# Fitting a nanobody to the endoribonuclease YoeB

A protein surface that mixes oily side chains with acids and bases poses an awkward problem. A binder has to cover the nonpolar groups while leaving each nearby charge either a partner or access to water. The site considered here, on the bacterial endoribonuclease YoeB, is such a surface, built from loops, strands and a stretch of helix.

Target sequence: MSKKRSKKLSKSPESPSNESLEQLDRSSVFEPDFREDLRFWIESDRKVALRIMDLVEAVMRDPFDGIGKPEPLKYLAANTWSRRITDEHRLVYEVYRDRVKFLQARFHYSR

Starting nanobody sequence: EVQLVESGGGLVQPGGSLTLSCAASGSTSIIDALAWYRQAPGKKRELVAGITRRGYASYMDSVKGRFTISRDNAKNSVYLQMNSLRAEDTAVYYCAAFNLRVRPDPQYWGQGTLVTVSS

A model of the two together, with the target as the first chain:
Amino acid sequence: MSKKRSKKLSKSPESPSNESLEQLDRSSVFEPDFREDLRFWIESDRKVALRIMDLVEAVMRDPFDGIGKPEPLKYLAANTWSRRITDEHRLVYEVYRDRVKFLQARFHYSR
Amino acid sequence: EVQLVESGGGLVQPGGSLTLSCAASGSTSIIDALAWYRQAPGKKRELVAGITRRGYASYMDSVKGRFTISRDNAKNSVYLQMNSLRAEDTAVYYCAAFNLRVRPDPQYWGQGTLVTVSS
């Protein structure tokens, strides 16, 4: 059954109740580098800026799964993750029990 | 290609301090992050602290509040200030560098510098 057609798994309106309080409490923290990068993308490529926000929303729903191929980063603490924005740029964020810190959304590409 | 050279290791008593240095040379413009790892005898190498090009620092739990990583981009150097040292901090400390656009693993390593915490 190699087709992921889909099923209706998409409809899970109520998550298990035992996790809802803790998941509802996680806030978003936007670090200065992330804010600078988002401004850069808003000014230079609006589609990339919108994708960053799609990724932020996906992170807030589930920091460890979803769009953009979430991967842990080995050079920082174990709770630091990335998702792909483009081939060359990644959203980097740090996951805590009560918050997610968005660290950056652009690598400084040296050409 | 990038070369990394560590220095600053040595013997220190418990409660003491040391500063490790790592100087990078070569094609340093490709380095997105630098980190310190350590390896004690019989144990696997573990991340101690990392720092991005923009200066965001992160630490393993057991060293938070005692170790501070910093970098000087003009000198292409990274430092690890280690305070309140304990016997379990004894290890060879390695500097590592990452080009994150290529892969999330370290791509360049220094030779290591030994830190021994003993009375």

All structures and binding effects here are predicted from computer-modelled interfaces, not measured. Residues are numbered sequentially along each chain, rather than by an antibody convention. Each step makes substitutions in the parent sequence, the best design so far, and is compared with it. The starting nanobody has no reliably modelled position on YoeB.

Step 1. A35Y in CDR1 and L100K in CDR3 together rank worse than the start. One adds an aromatic ring and the other turns a hydrophobic side chain into a charged one. Neither design settles convincingly on the target, so contacts cannot explain the difference, and the start remains the parent sequence.

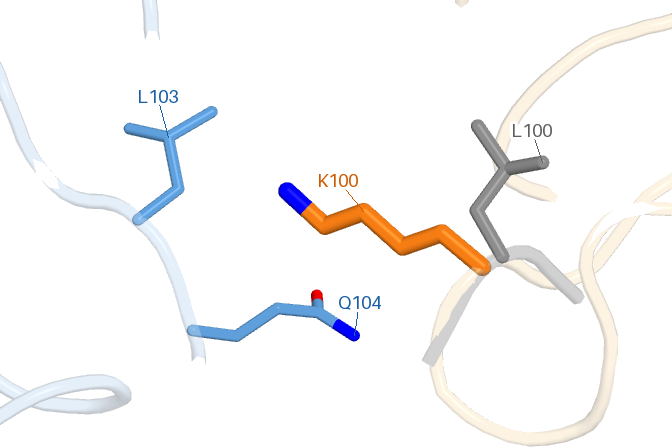
L100K near target Leu103 and Gln104, with the old binder laid onto the new pose, the old side chain gray, the new one orange and target residues blue. Dashes in these pictures mark polar contacts in a single prediction; a bond that most other predictions lack is treated as absent in the text.

Step 2. D105E in CDR3 ranks far better. The nanobody now takes up a well-defined position, with its Glu105 lying against target Tyr75. Glutamate keeps the charge of aspartate and adds a methylene group, so the extra reach may be what lets it meet the ring. This variant becomes the parent sequence.

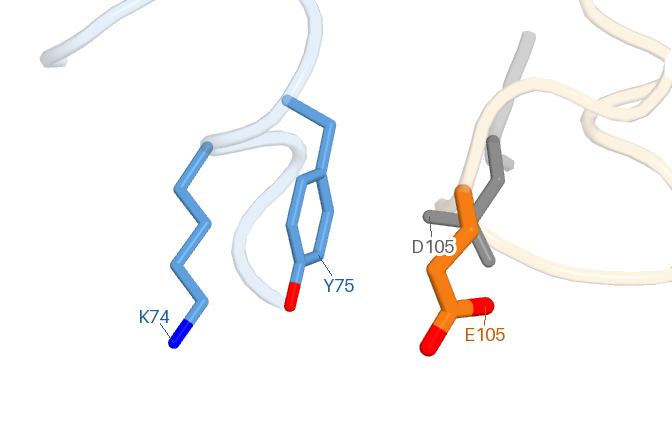
D105E beside target Lys74 and Tyr75.

Step 3. L34N in CDR1 with P104A in CDR3 is expected to enhance affinity. Before and after, binder position 34 only grazes target Leu76 and position 104 rests on target Glu71. Binder Arg54 and Arg101 actually give up packing with target His108 and Tyr109, respectively. The contacts do not explain the gain, and neither substitution can be credited alone. Both are carried forward.

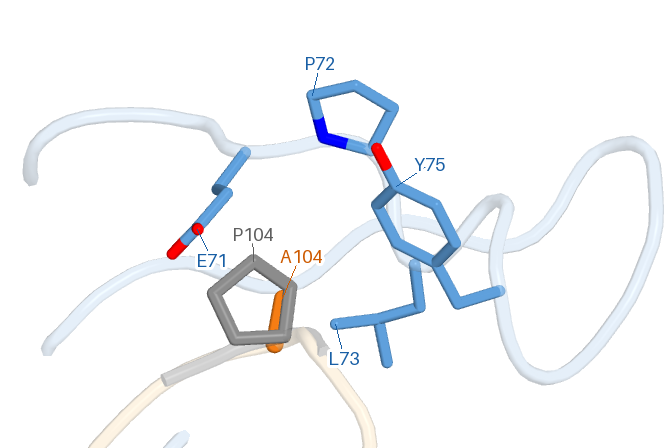
P104A with target Glu71, Pro72, Leu73 and Tyr75.

Step 4. Combining G50V in CDR2 with F98V in CDR3 ranks far worse. In the parent sequence, Gly50 skims target Leu76, while Phe98 lies against target Tyr75 and Leu76. With bulk added at one position and a ring removed at the other, the nanobody can no longer be placed reliably. Either change could be responsible.

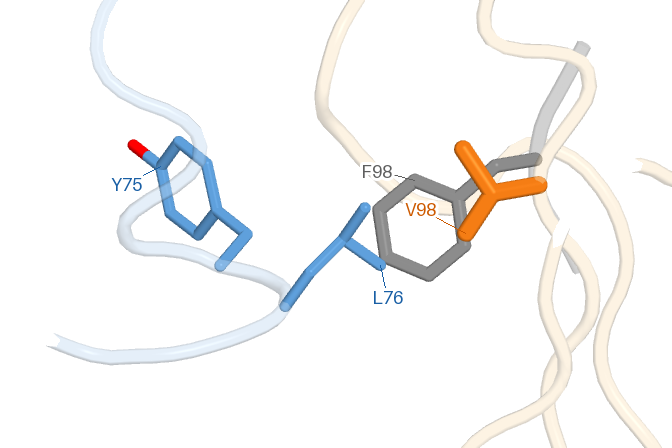
F98V beside target Tyr75 and Leu76.

Step 5. G50V alone is expected to reduce affinity sharply. The binding arrangement again becomes uncertain, even with binder Phe98 intact. Glycine has only a hydrogen for a side chain, and branched valine probably crowds the approach to target Leu76.

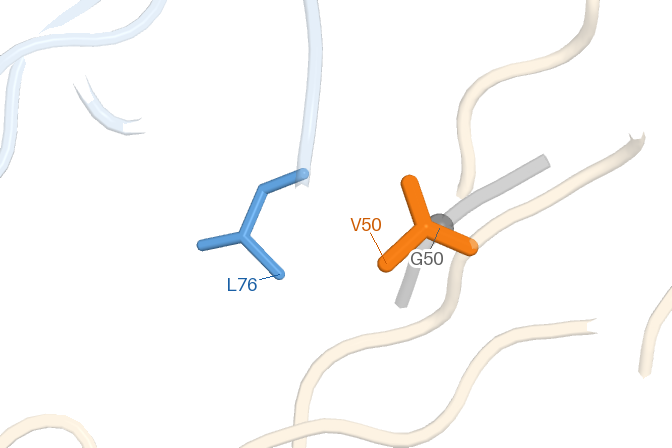
G50V next to target Leu76.

Step 6. G50Y also ranks far worse. Where glycine hardly met the target, tyrosine presses against its Leu76 and Ala77 and hydrogen-bonds to its Glu94. Binder Arg54 and Tyr56 gain contacts too, but binder Leu47 leaves target Tyr75 and binder Ser58 leaves target Ala77. A side chain here may disturb the surrounding fit more than new contacts can repay, and Gly50 stays.

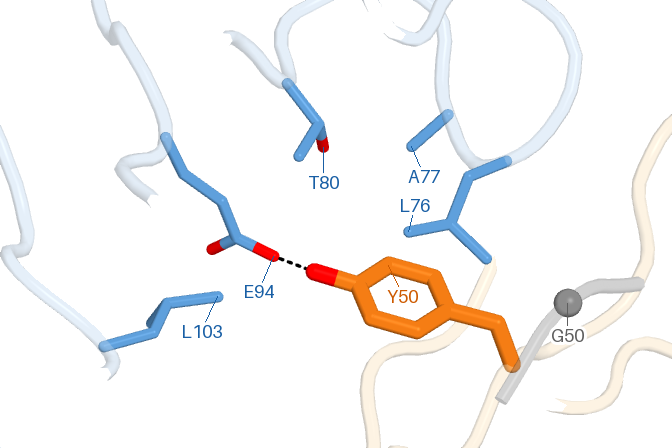
G50Y among target Leu76, Ala77, Thr80, Glu94 and Leu103.

Step 7. R53S in CDR2 plus P106I in CDR3 is predicted to reduce affinity greatly. Binder Arg53 leaned on target His108, which serine scarcely reaches, and isoleucine fails to keep the proline's contact with target Tyr75. The nanobody shifts, and despite some new contacts, its Tyr37 and Arg54 lose hydrogen bonds to the target backbone. The effects of the two substitutions cannot be separated.

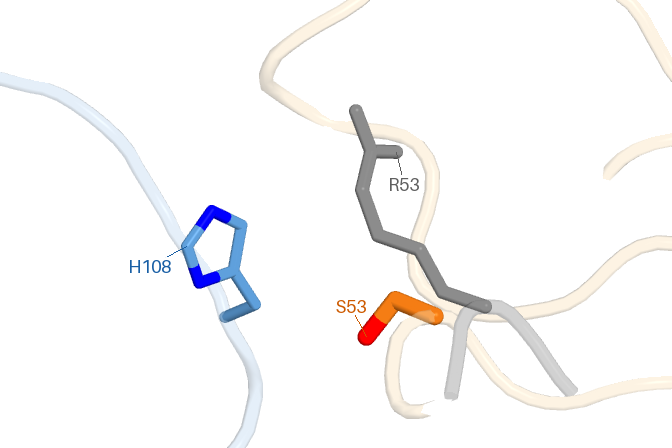
R53S beside target His108.

Step 8. With R54S in CDR2, the design ranks far worse. Binder Arg54 forms salt bridges with Asp33 and Asp37 on the target helix and hydrogen-bonds to the backbone of target Arg106. Serine instead bonds to target Glu94 and Tyr96 as the nanobody moves. A short, neutral side chain seems a poor substitute for a long, positive one facing those acids.

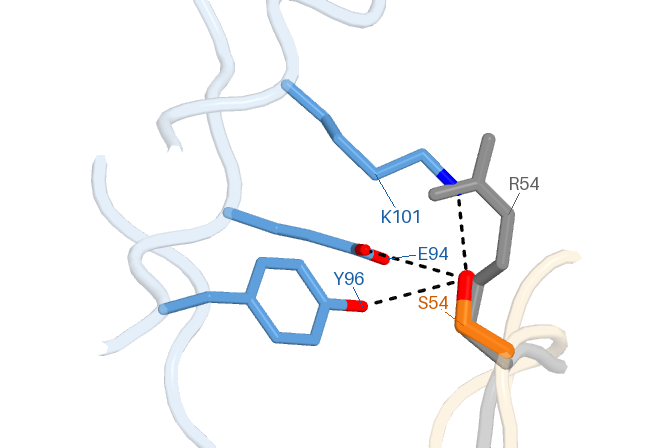
R54S near target Glu94, Tyr96 and Lys101, with the old binder laid onto the new pose.

Step 9. A33S in CDR1 is expected to reduce affinity severely. The methyl group of binder Ala33 sits against target Leu76, whereas the serine variant yields no dependable complex. Only an oxygen atom is added, but a hydroxyl facing leucine would probably lose its water without finding a hydrogen-bond partner.

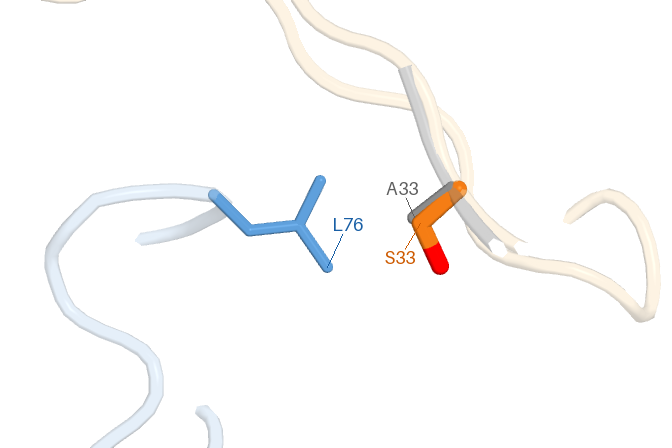
A33S by target Leu76, with the variant laid onto the earlier design's pose.

Step 10. R54N ranks far worse than the parent sequence. The nanobody adopts a different orientation, in which its Asn54 makes no lasting contact with YoeB. Asparagine can donate hydrogen bonds, but it lacks the length and charge that appear to tie arginine to target Asp33 and Asp37.

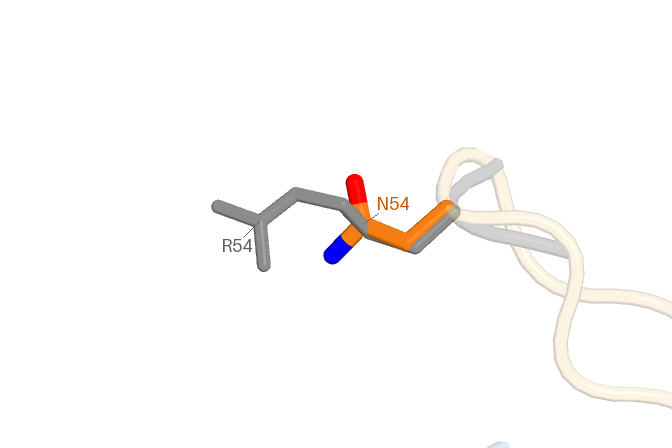
R54N, with the old binder laid onto the new pose and no target residue close enough to draw.

Step 11. For R101F in CDR3, the prediction is much reduced affinity. Binder Arg101 lies along target Glu88 and Phe107, and its backbone hydrogen-bonds to target Arg90. Phenylalanine keeps that packing and extends it to target Asp87 and Tyr109, but the hydrogen bond is gone. A neutral ring probably also suits these acidic neighbours less well than a positive charge does.

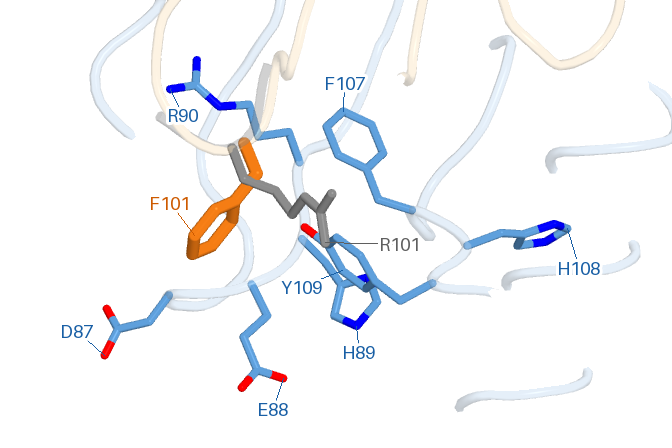
R101F with target Asp87, Glu88, Arg90, Phe107 and Tyr109.

Step 12. G50Y paired with F98K ranks far worse, and no trustworthy complex emerges. G50Y was already costly alone. Putting a charge where binder Phe98 covered target Tyr75 and Leu76 may add to the damage, although this pair cannot show that.

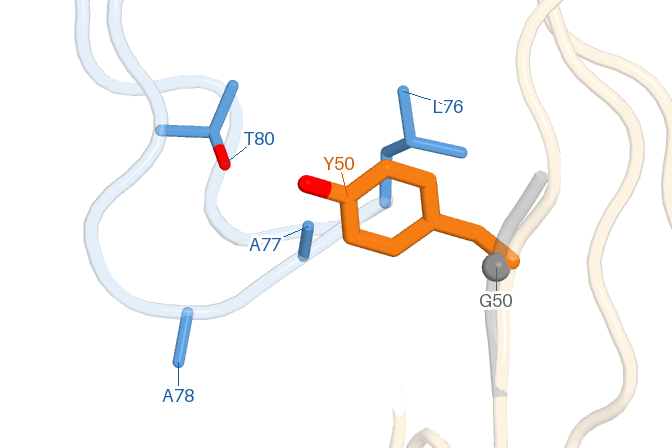
G50Y near target Leu76, Ala77, Ala78 and Thr80, with the variant laid onto the earlier design's pose.

Step 13. R54H is expected to reduce affinity steeply, and it leaves the nanobody's position unresolved. Histidine is shorter than arginine and mostly uncharged at neutral pH. Like serine and asparagine, it presumably cannot sustain the salt bridges to the target helix, and Arg54 is retained.

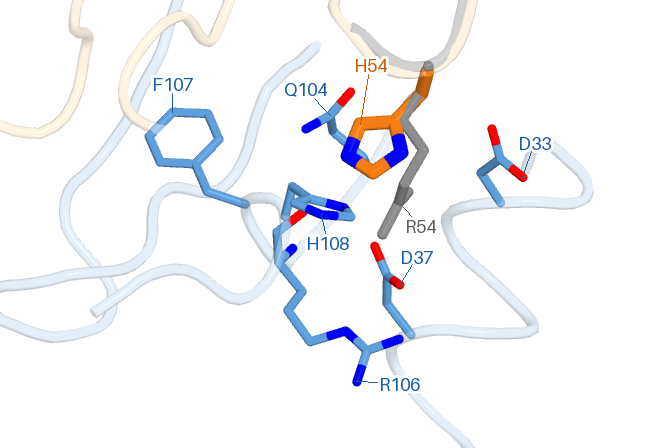
R54H near target Asp33, Asp37, Gln104 and Arg106, with the variant laid onto the earlier design's pose.

Step 14. A33W ranks worse. Tryptophan keeps the alanine's contact with target Leu76 and spreads onto target Val92, Gln104 and Phe107. Elsewhere, binder Arg54 and Tyr56 gain contacts, while binder Ser58 and Ala104 part from target Ala77 and Glu71, respectively. The setback is milder than with serine, suggesting that this position tolerates bulk better than a small polar group.

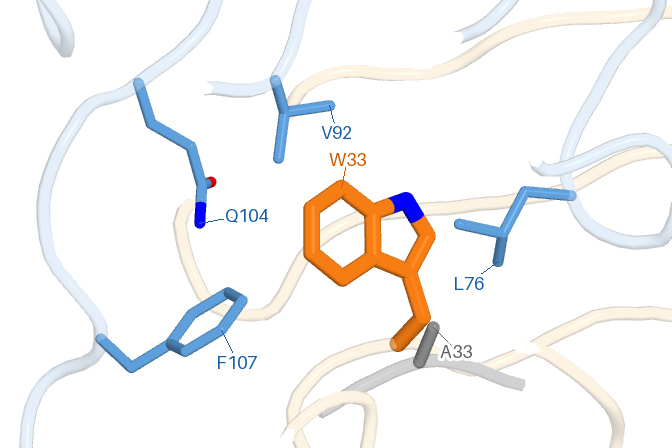
A33W among target Leu76, Val92, Gln104 and Phe107.

Step 15. T52L in CDR2 is expected to enhance affinity. Threonine only brushed target Leu76 and Gln104, whereas leucine settles against Leu103 on a target strand. Binder Arg54 adds a salt bridge to target Glu36 and binder Tyr56 a hydrogen bond to target Lys101, though binder Ser58 leaves target Ala77. The longer nonpolar side chain plausibly seats the whole loop better, and it joins the parent sequence.

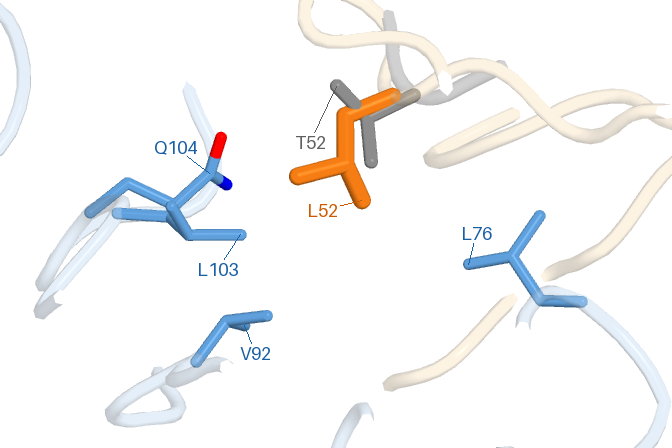
T52L with target Leu76, Val92, Leu103 and Gln104.

Step 16. D32W in CDR1 together with R54N ranks far worse. Binder Asp32 rested on target Phe107, and tryptophan also reaches target Leu73 and Leu76. Binder Asn54 hydrogen-bonds to target Asp33 and Gln104, but the arginine's salt bridges vanish. The nanobody shifts, costing its Leu100 and Arg101 contacts. R54N fared badly on an earlier parent, so tryptophan's share is unclear.

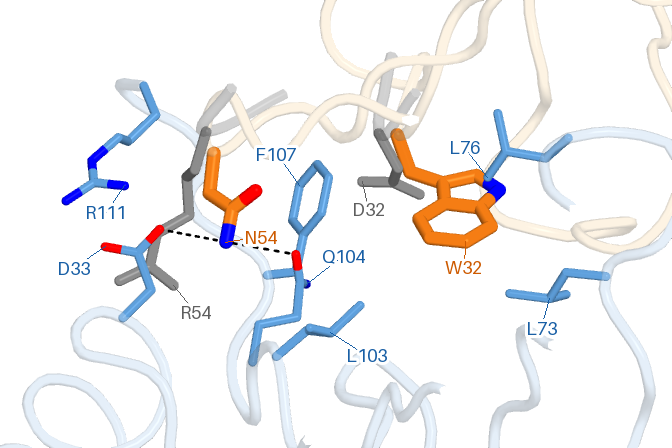
R54N and D32W with target Asp33, Leu73, Leu76, Gln104 and Phe107.

Step 17. D32Y is predicted to reduce affinity by a wide margin. Tyrosine meets target Phe107 as aspartate did, while binder Arg53 gains contact with that ring and binder Arg101 loses it. These small changes do not readily explain so large a drop. Perhaps the acid helps to organize the nanobody's own arginines.

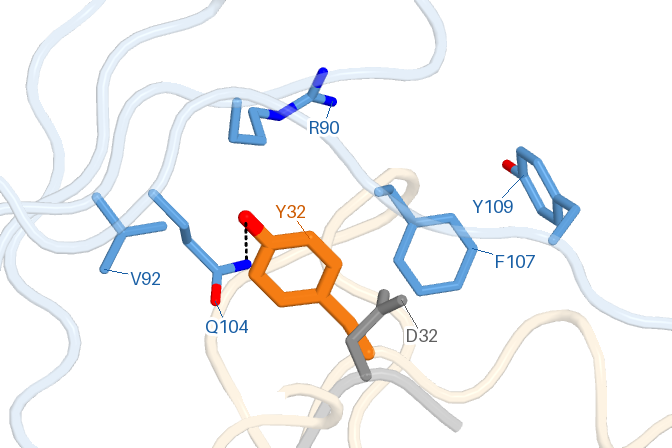
D32Y near target Arg90, Val92, Gln104, Phe107 and Tyr109.

Step 18. The CDR3 substitution L100Q ranks far worse. Binder Leu100 spans target Leu73 and Phe107, but glutamine makes only glancing contact with the latter. Binder Arg101 also loses its backbone hydrogen bond to target Arg90, and binder Ala104 comes away from target Glu71. A polar amide between hydrophobic partners seems to loosen this stretch of the loop.

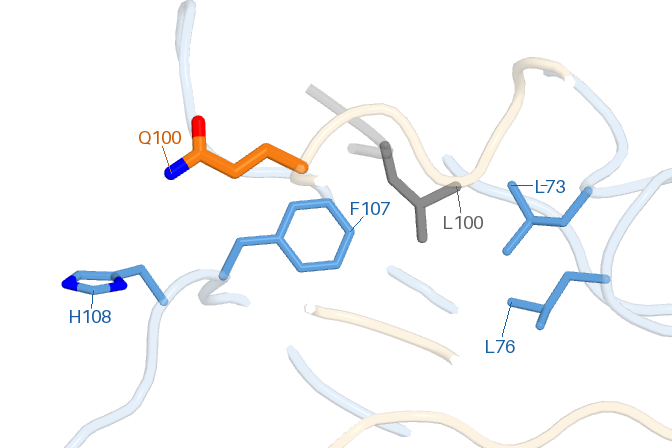
L100Q with target Leu73, Leu76, Phe107 and His108.

Step 19. F98I is expected to reduce affinity. Isoleucine still meets target Tyr75 but no longer reaches target Leu76. Binder Leu52 picks up that leucine and binder Ser58 returns to target Ala77, yet binder Tyr56 loses its bond to target Lys101. Phenylalanine's broad ring apparently covers this patch better than a smaller hydrophobic group, and it stays.

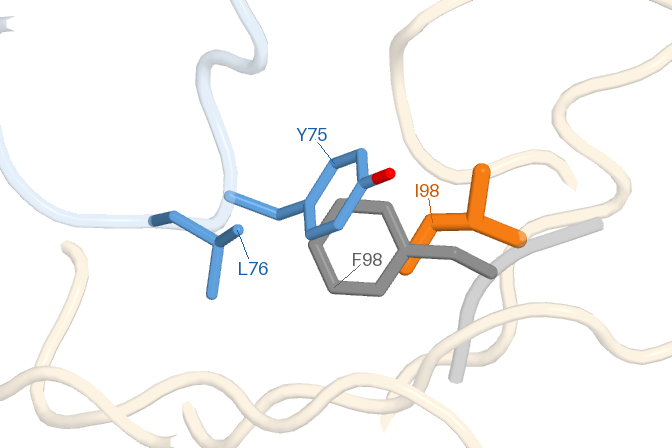
F98I beside target Tyr75 and Leu76.

The best design overall comes from step 15 and carries L34N, T52L, P104A and D105E. It ranks far better than the start, and its interface is predicted with confidence.

Final sequence: EVQLVESGGGLVQPGGSLTLSCAASGSTSIIDANAWYRQAPGKKRELVAGILRRGYASYMDSVKGRFTISRDNAKNSVYLQMNSLRAEDTAVYYCAAFNLRVRAEPQYWGQGTLVTVSS

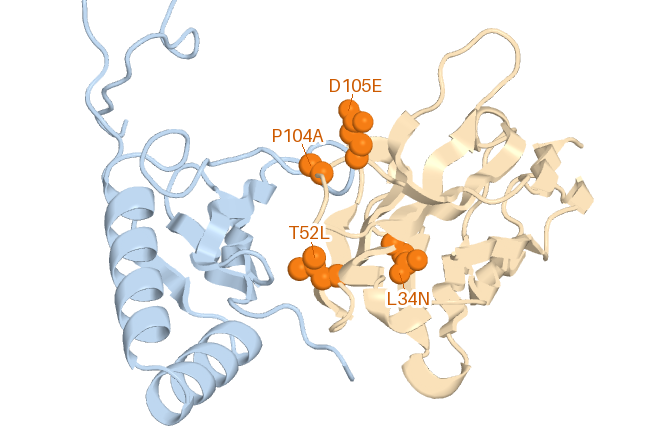
The whole final complex, with the target pale blue, the binder pale orange and side chains that differ from the start as orange spheres.

The predictions favor a binder that fits closely around the target loop from Glu71 to Ala77. On the nanobody, that means an aromatic Phe98, a small nonpolar Ala33, glycine at position 50, and a hydrophobic Leu100 that also reaches target Phe107. Binder Glu105, preferred to the shorter aspartate, joins Pro106 against target Tyr75, while binder Ala104 meets target Glu71 and Leu73. The framework takes part too, with Leu47 covering the loop and Tyr37 hydrogen-bonding to its backbone.

Around that core, they favor long, positive side chains opposite the acids: binder Arg54 for target Asp33, Glu36 and Asp37, and binder Arg101 for target Glu88. Target Leu103 is well served by the binder's nonpolar Leu52 and by its Tyr56, which also hydrogen-bonds to target Glu94 and Lys101.

The binder changes to avoid are added bulk at position 50, polar groups at 33 or 100, aromatic rings at 32, 33 or 101, a smaller side chain at 98, and loss of the arginine at 54. Several larger residues touch more of YoeB and still rank worse, so matching size and charge appears to matter more for predicted affinity than simply adding contact.